# Reshaping a helical minibinder against a DUF4248 protein

The starting design is a 73-residue helical minibinder that rests its first two helices against a DUF4248 domain-containing protein from Bacteroidales. The target sequence used here may be a single domain of that protein.

Target: MKLKATYTRRILAMMYFPDCEPANAVRRLTSEIKRCVELYELLTAKGRNFDRKQILTIREVKLIEEFLGEPACSIEDVL

Starting design: SEKEFREDLEDAVEALEDLVEDFPEATPEEYRAAAEEIIAVFEENNKSPEHQERARARILEVLEKLLRKKANQ

All structures and binding effects below are computed predictions, and none is an experimental result.

On binder helix 1, E7, D8 and D11 form salt bridges with a basic patch made of target R48, R52 and K53, while binder E4 lies against target R52. Further along the binder, D22 meets target I58, and loop residues F23 and A26 cover target L3. On helix 2, I38 touches target T6, and V41 touches target T8 and I55. Binder N45 makes backbone-mediated hydrogen bonds with target R52 and leans on target Q54.

Each round mutates the incumbent, the best binder design so far.

## Round 1: E14Q + E25P

With E14Q + E25P, predicted binding is about unchanged. On helix 1, E14 only grazes target T57, whereas the neutral glutamine settles against it. Loop position 25 has no lasting contact as either glutamate or proline. Gains and losses elsewhere may offset each other, and the starting design remains the incumbent.

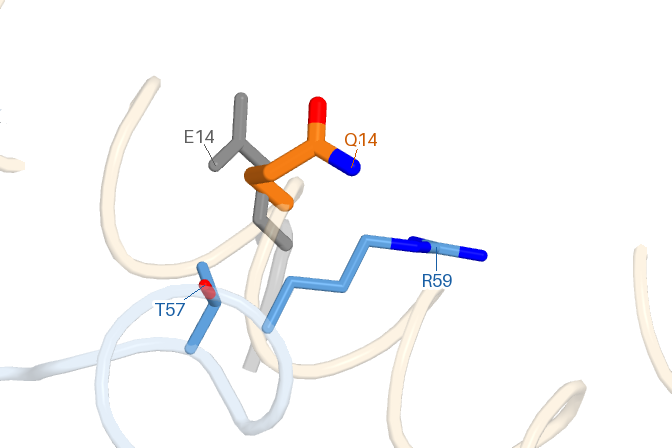
E14Q beside target T57 and R59, with the old side chain in gray, the new one in orange and target residues in blue. Each close-up shows one of several predicted models, with close polar atoms joined by dashes; the text goes by what most predictions agree on, which may be fewer bonds.

## Round 2: R6E

R6E is predicted to be helpful and is carried forward. Neither side chain at this helix 1 position holds a contact with the target, so direct interactions do not explain the gain. One possibility is that a more negative helix better complements the target's basic patch at long range.

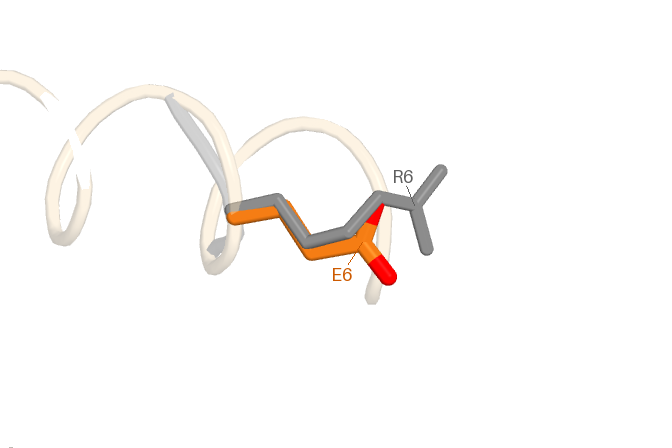
R6E, with no target residue near enough to draw.

## Round 3: E14N

E14N is computed to be favorable and joins R6E in the incumbent. The glutamate brushes target K46 and T57, and the shorter asparagine brushes only T57. Elsewhere, binder E37 gains a hydrogen bond to target T6. Since position 14 contributes so little contact, the benefit may be indirect.

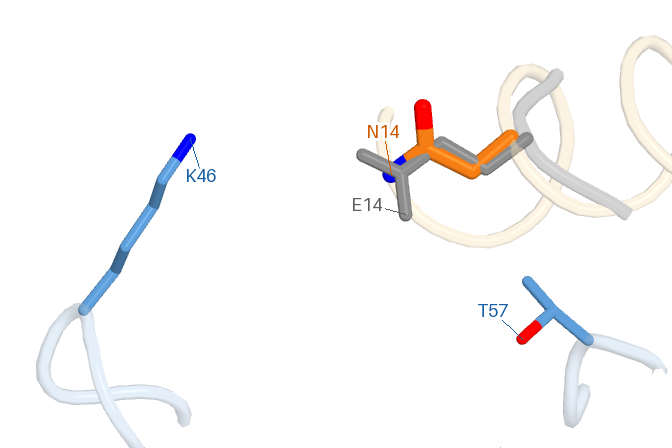
E14N with target K46 and T57.

## Round 4: N45H

The N45H variant is predicted to bind worse and is set aside. Histidine at this helix 2 position rests against target Q54 but gives up the asparagine's backbone-mediated hydrogen bonds with target R52. Binder N46 also loses its hydrogen bond to that arginine. New salt bridges from binder E4 and E7 to target R52 apparently do not compensate.

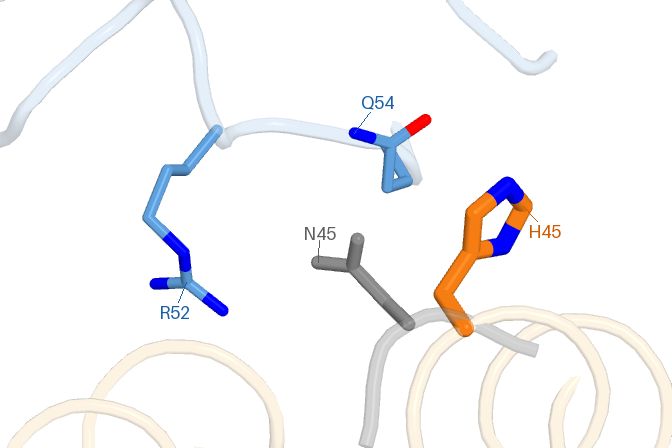
N45H with target R52 and Q54.

## Round 5: K65E

With K65E, predicted binding is weaker, so the lysine stays. Position 65 lies on helix 3 and has no persistent target contact in either form, leaving the loss unexplained. Set beside R6E, it suggests that extra negative charge does not help everywhere.

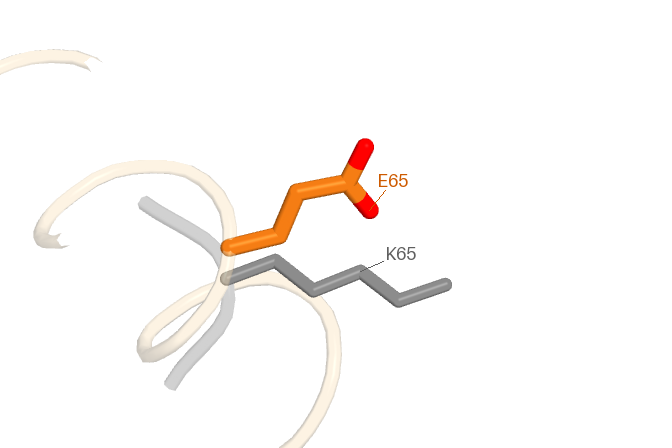
K65E, with no target residue within drawing range.

## Round 6: E37R

E37R is predicted to be harmless but brings no clear gain, and it is not kept. On helix 2, the glutamate lies against target A5 and T6 and hydrogen bonds to T6. The longer arginine instead lies along target K4 and bonds to the backbone of target L3 and K4. Meanwhile, target R52 trades hydrogen bonds with binder N45 and N46 for salt bridges with binder E4 and E7, seemingly an even exchange.

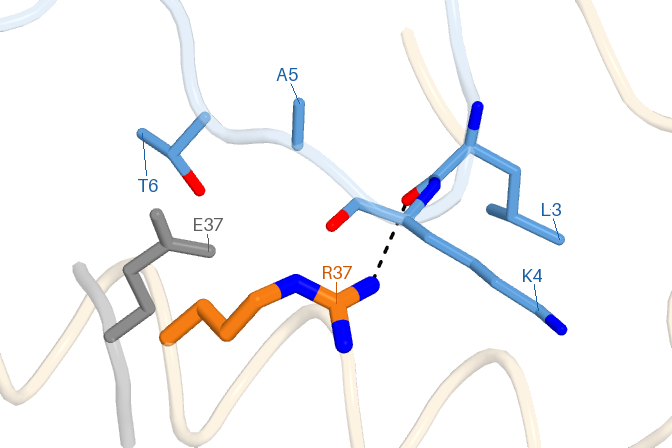
E37R alongside target L3, K4, A5 and T6.

## Round 7: E25V

E25V is computed to be strongly unfavorable and is dropped. In the incumbent, this loop glutamate rests on target M1. With valine, the binder cannot be placed reliably. Proline was tolerated here alongside E14Q, so losing the charge is unlikely to be the whole cause, and the reason remains uncertain.

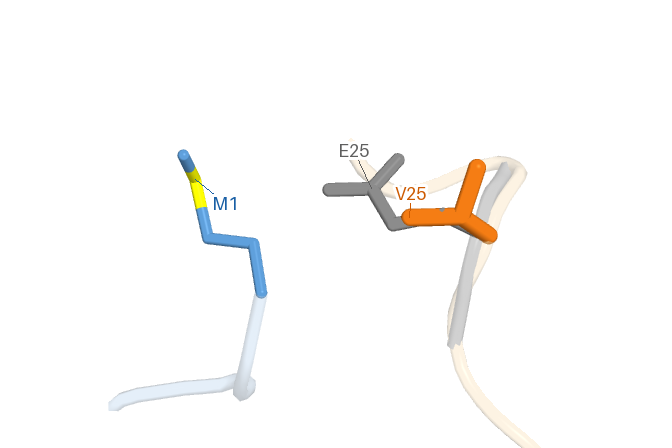
E25V near target M1, with the variant overlaid on the earlier design's pose.

## Round 8: N45E

N45E makes predicted binding much weaker, and the incumbent stands. The hydrogen bonds with target R52 disappear, and the glutamate only skims target R10 and Q54. Among other shifts, binder D8 loses its salt bridge to target R48. A carboxylate cannot donate a hydrogen bond as asparagine's amide can, which may contribute.

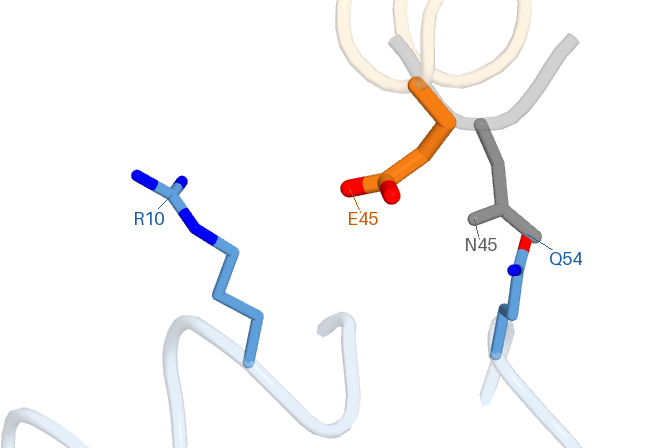
N45E with target R10 and Q54, the old binder overlaid on the new pose.

## Round 9: E7R

The E7R variant is predicted to bind far worse and is discarded. On helix 1, E7 lies against target R48 and pairs with its charge. The variant has no dependable modelled placement, so its contacts cannot be read. Repulsion between the new arginine and the basic patch is a reasonable inference.

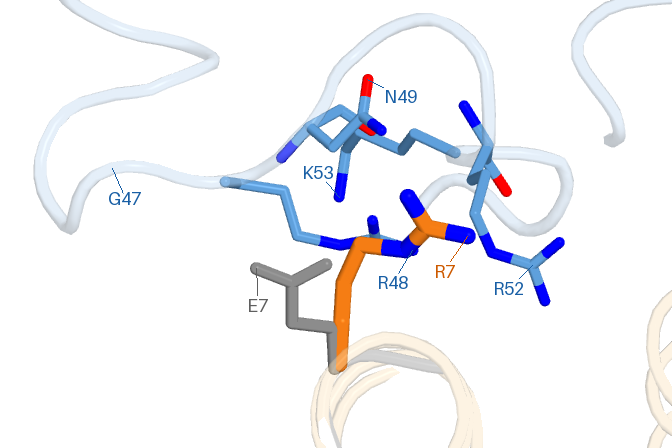
E7R near target R48, R52 and K53, with the variant superimposed on the earlier design's pose.

## Round 10: D8Y + E37H

Together, D8Y + E37H are predicted to be very harmful, and neither is kept. Position 8 exchanges salt bridges with target R48 and R52 for tyrosine packing against target Q54 and I55. Binder E7 also loses hold of target R48. H37 stays against target A5 and T6 but lacks the glutamate's hydrogen bonds. Lost polar pairing is a plausible cause, though the mutations' shares cannot be separated.

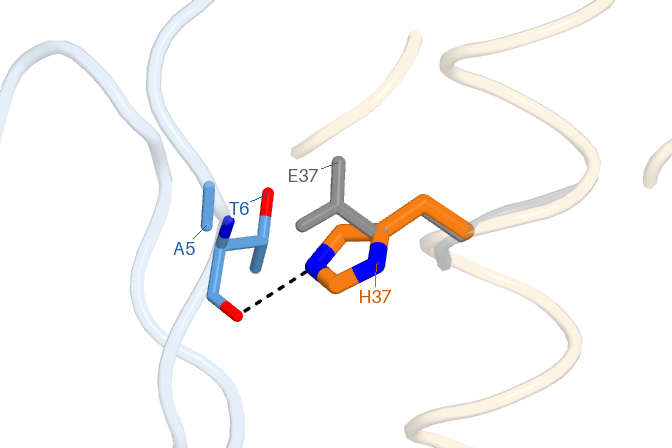
E37H with target A5 and T6, the old binder superimposed on the new pose.

## Round 11: D11F

For D11F, predicted binding is far weaker, so the aspartate stays. From helix 1, D11 bridges the charges of target R48 and K53, while the phenylalanine variant finds no convincing arrangement on the target. A bulky, uncharged ring cannot supply those salt bridges, which probably contributes to the loss.

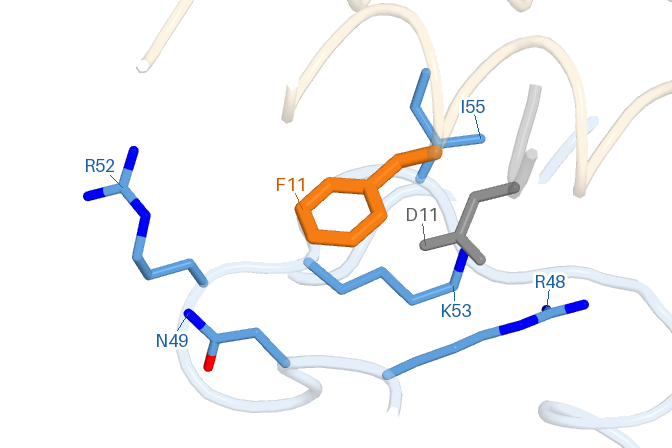
D11F among target R48, N49, R52, K53 and I55.

## Round 12: N45D

N45D is computed to be highly unfavorable and is not adopted. Aspartate keeps no stable target contact, and the hydrogen bonds from binder N45 and N46 to target R52 vanish. Aspartate is nearly the size of asparagine, so chemistry is a likelier cause than bulk. Both acids fare worse than histidine, suggesting that this site disfavors negative charge.

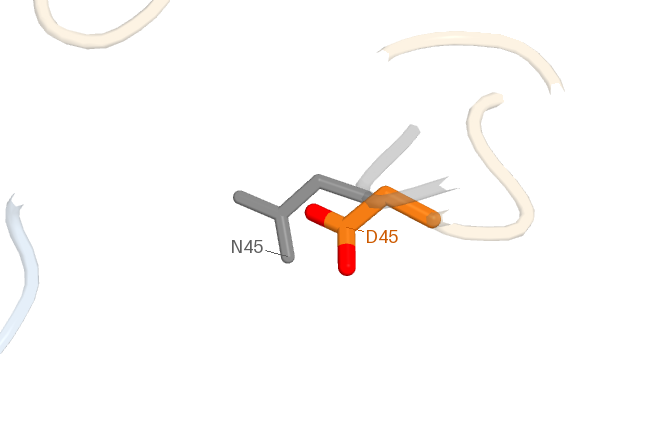
N45D, with the old binder overlaid on the new pose and no target residue close enough to show.

## Round 13: N46E

The N46E variant is predicted to bind much worse, leaving the incumbent in place. This loop asparagine hydrogen bonds to target R52, whereas glutamate finds no regular partner. Neighboring binder N45 loses its bonds with R52 too. An acid placed near an arginine need not form a salt bridge, and here it may unsettle the local geometry.

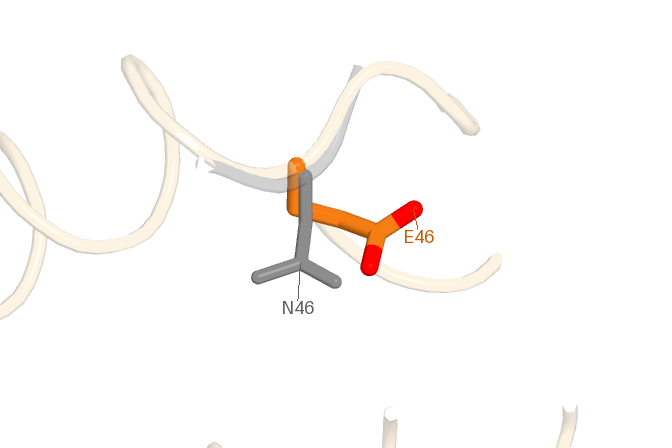
N46E, with the old binder placed on the new pose and no target residue near enough to draw.

## Round 14: E30F + I38V

E30F + I38V, both on helix 2, are predicted to be strongly harmful and are dropped. E30 lightly touches target M1, K2 and L3, while the phenylalanine sits against target A5. Shortening I38 to valine reduces its packing on target T6 to glancing contact with T6 and I55. Binder D22 also loses a salt bridge to target R59. Helix 2 may be seated less well, but neither mutation is tested alone.

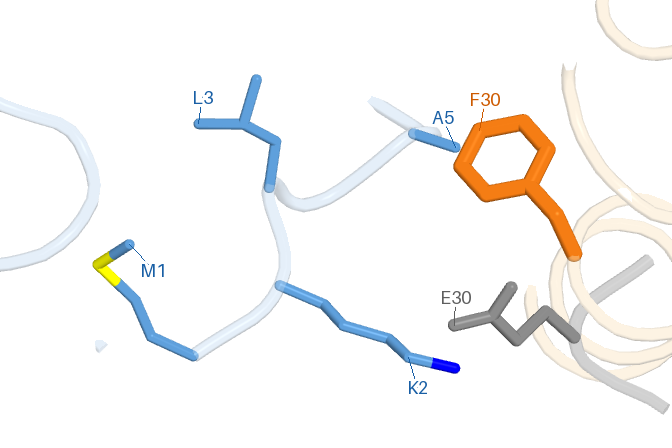
E30F with target M1, K2, L3 and A5.

## Round 15: D22Q + E37R

With D22Q + E37R, predicted binding is stronger, and both join R6E and E14N in the incumbent. On helix 1, Q22 stays against target I58 and replaces the salt bridge to target R59 with a hydrogen bond to target K62. Binder D18 gains a hydrogen bond to the backbone of target I58.

R37 again reaches the backbone of target L3 and K4, and target R52 again switches from binder N45 and N46 to binder E4 and E7. Because E37R alone was neutral in the same background, D22Q appears to make the difference, either by itself or in partnership with the arginine.

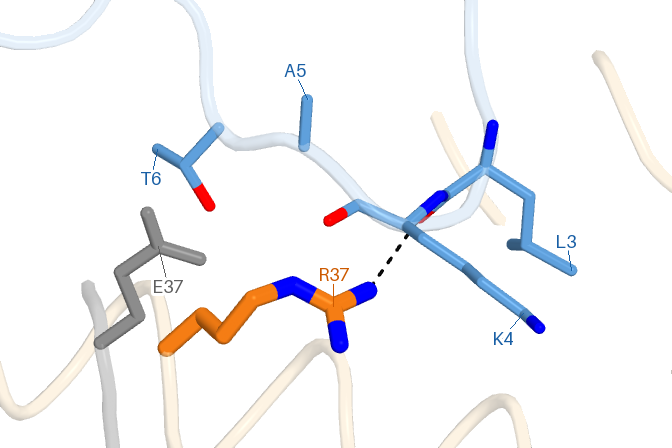
E37R beside target L3, K4, A5 and T6.

## Round 16: E4W + F23M

E4W + F23M leave predicted binding about the same and are not carried forward. On helix 1, tryptophan still lies against target R52, though without the glutamate's salt bridge. In the loop, methionine retains the phenylalanine's contacts with target L3 and I58 but not K2. Preserved packing may explain why the pair is tolerated.

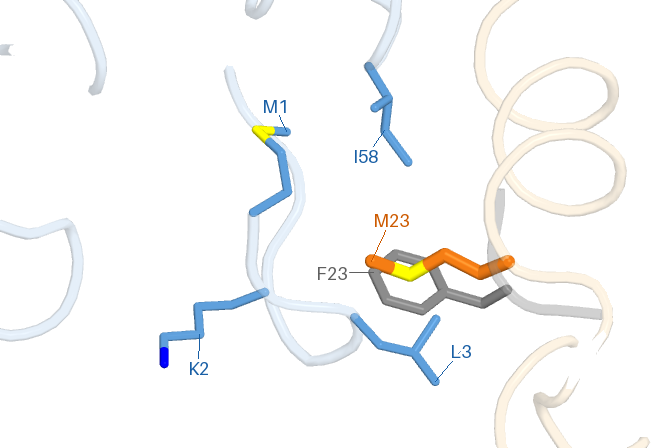
F23M with target M1, K2, L3 and I58.

## Round 17: E7L

E7L is computed to be unfavorable, so the glutamate stays. E7 now forms salt bridges with target R48 and R52, whereas leucine merely grazes R48. Removing the charge here costs less than reversing it did in round 9, consistent with a preference for an acid, although the backgrounds differ.

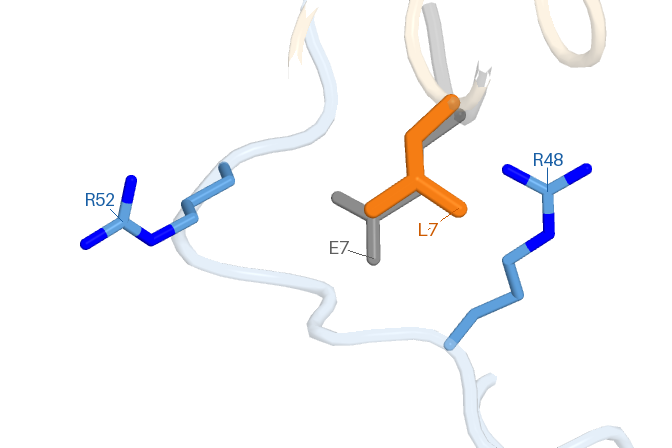
E7L with target R48 and R52.

## Round 18: E7R + D18N

The E7R + D18N variant is predicted to bind far worse and is rejected. In the incumbent, E7 pairs with target R48 and R52, while D18 on helix 1 touches target T57 and hydrogen bonds to the backbone of target I58 and R59. The variant yields no trustworthy bound structure. E7R alone had a similar effect earlier, so little can be concluded about D18N.

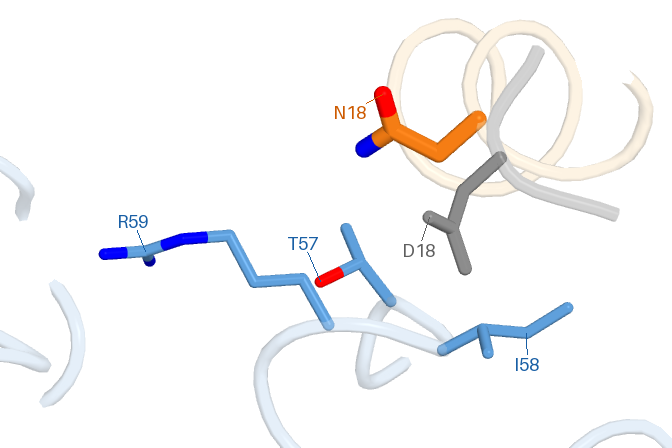
D18N with target T57, I58 and R59.

## Round 19: D11T + N46L

D11T + N46L make predicted binding much weaker, and neither is retained. Threonine touches target K53 but lacks the aspartate's salt bridges to target R48 and K53. Position 46 has no sustained target contact in either this incumbent or the variant. Together with D11F, this points toward the lost charge at position 11, without excluding an effect of N46L.

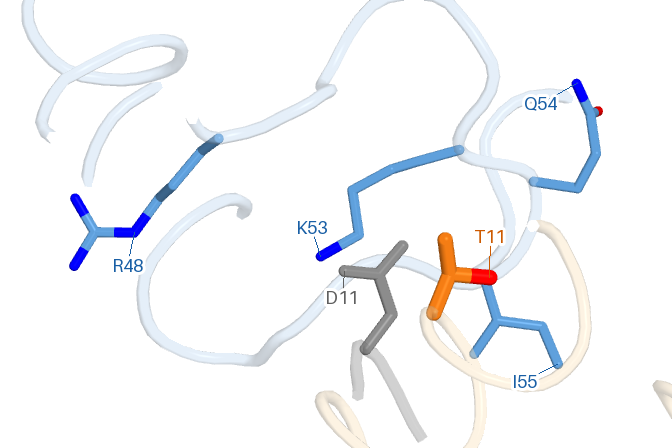
D11T with target R48, K53, Q54 and I55.

## The final design

The overall best is the round 15 design, carrying R6E + E14N + D22Q + E37R. It is predicted to bind far better than the start, and its interface is modelled with confidence.

Final design: SEKEFEEDLEDAVNALEDLVEQFPEATPEEYRAAAERIIAVFEENNKSPEHQERARARILEVLEKLLRKKANQ

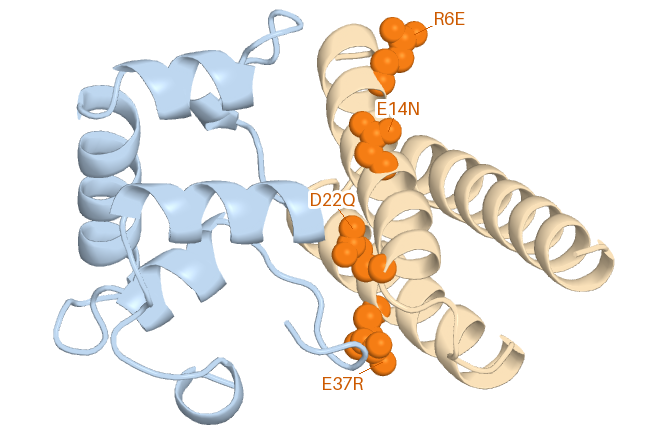
The whole final complex, with the target in pale blue, the binder in pale orange and side chains that differ from the start as orange spheres.

## What this target wants from a binder

The predictions favor an acidic face on helix 1, with binder E7, D8 and D11 meeting target R48, R52 and K53. The evidence is clearest at positions 7 and 11, since D8 changes only in a pair. Glutamate at position 6 and asparagine at 14 are also favored, despite little or no direct contact.

Nonpolar side chains supply packing in the model: binder L19, F23 and A26 cover target L3, and binder V41 meets target T6, T8 and I55. Positions 4 and 23 tolerate a joint replacement that preserves most of their packing. Hydrogen bonds complete the interface, with binder D18 and R37 reaching the target backbone and binder Q22 reaching target K62. Q22 and R37 are favored as a pair. Asparagine is preferred over the alternatives tried at binder positions 45 and 46, although their hydrogen bonds to target R52 are absent from the final model.

The predictions argue against basic or hydrophobic replacements for the acids at binder positions 7 and 11, and against acids at 45, 46 or 65. They also disfavor histidine at 45, valine at 25, and the combinations D8Y + E37H and E30F + I38V.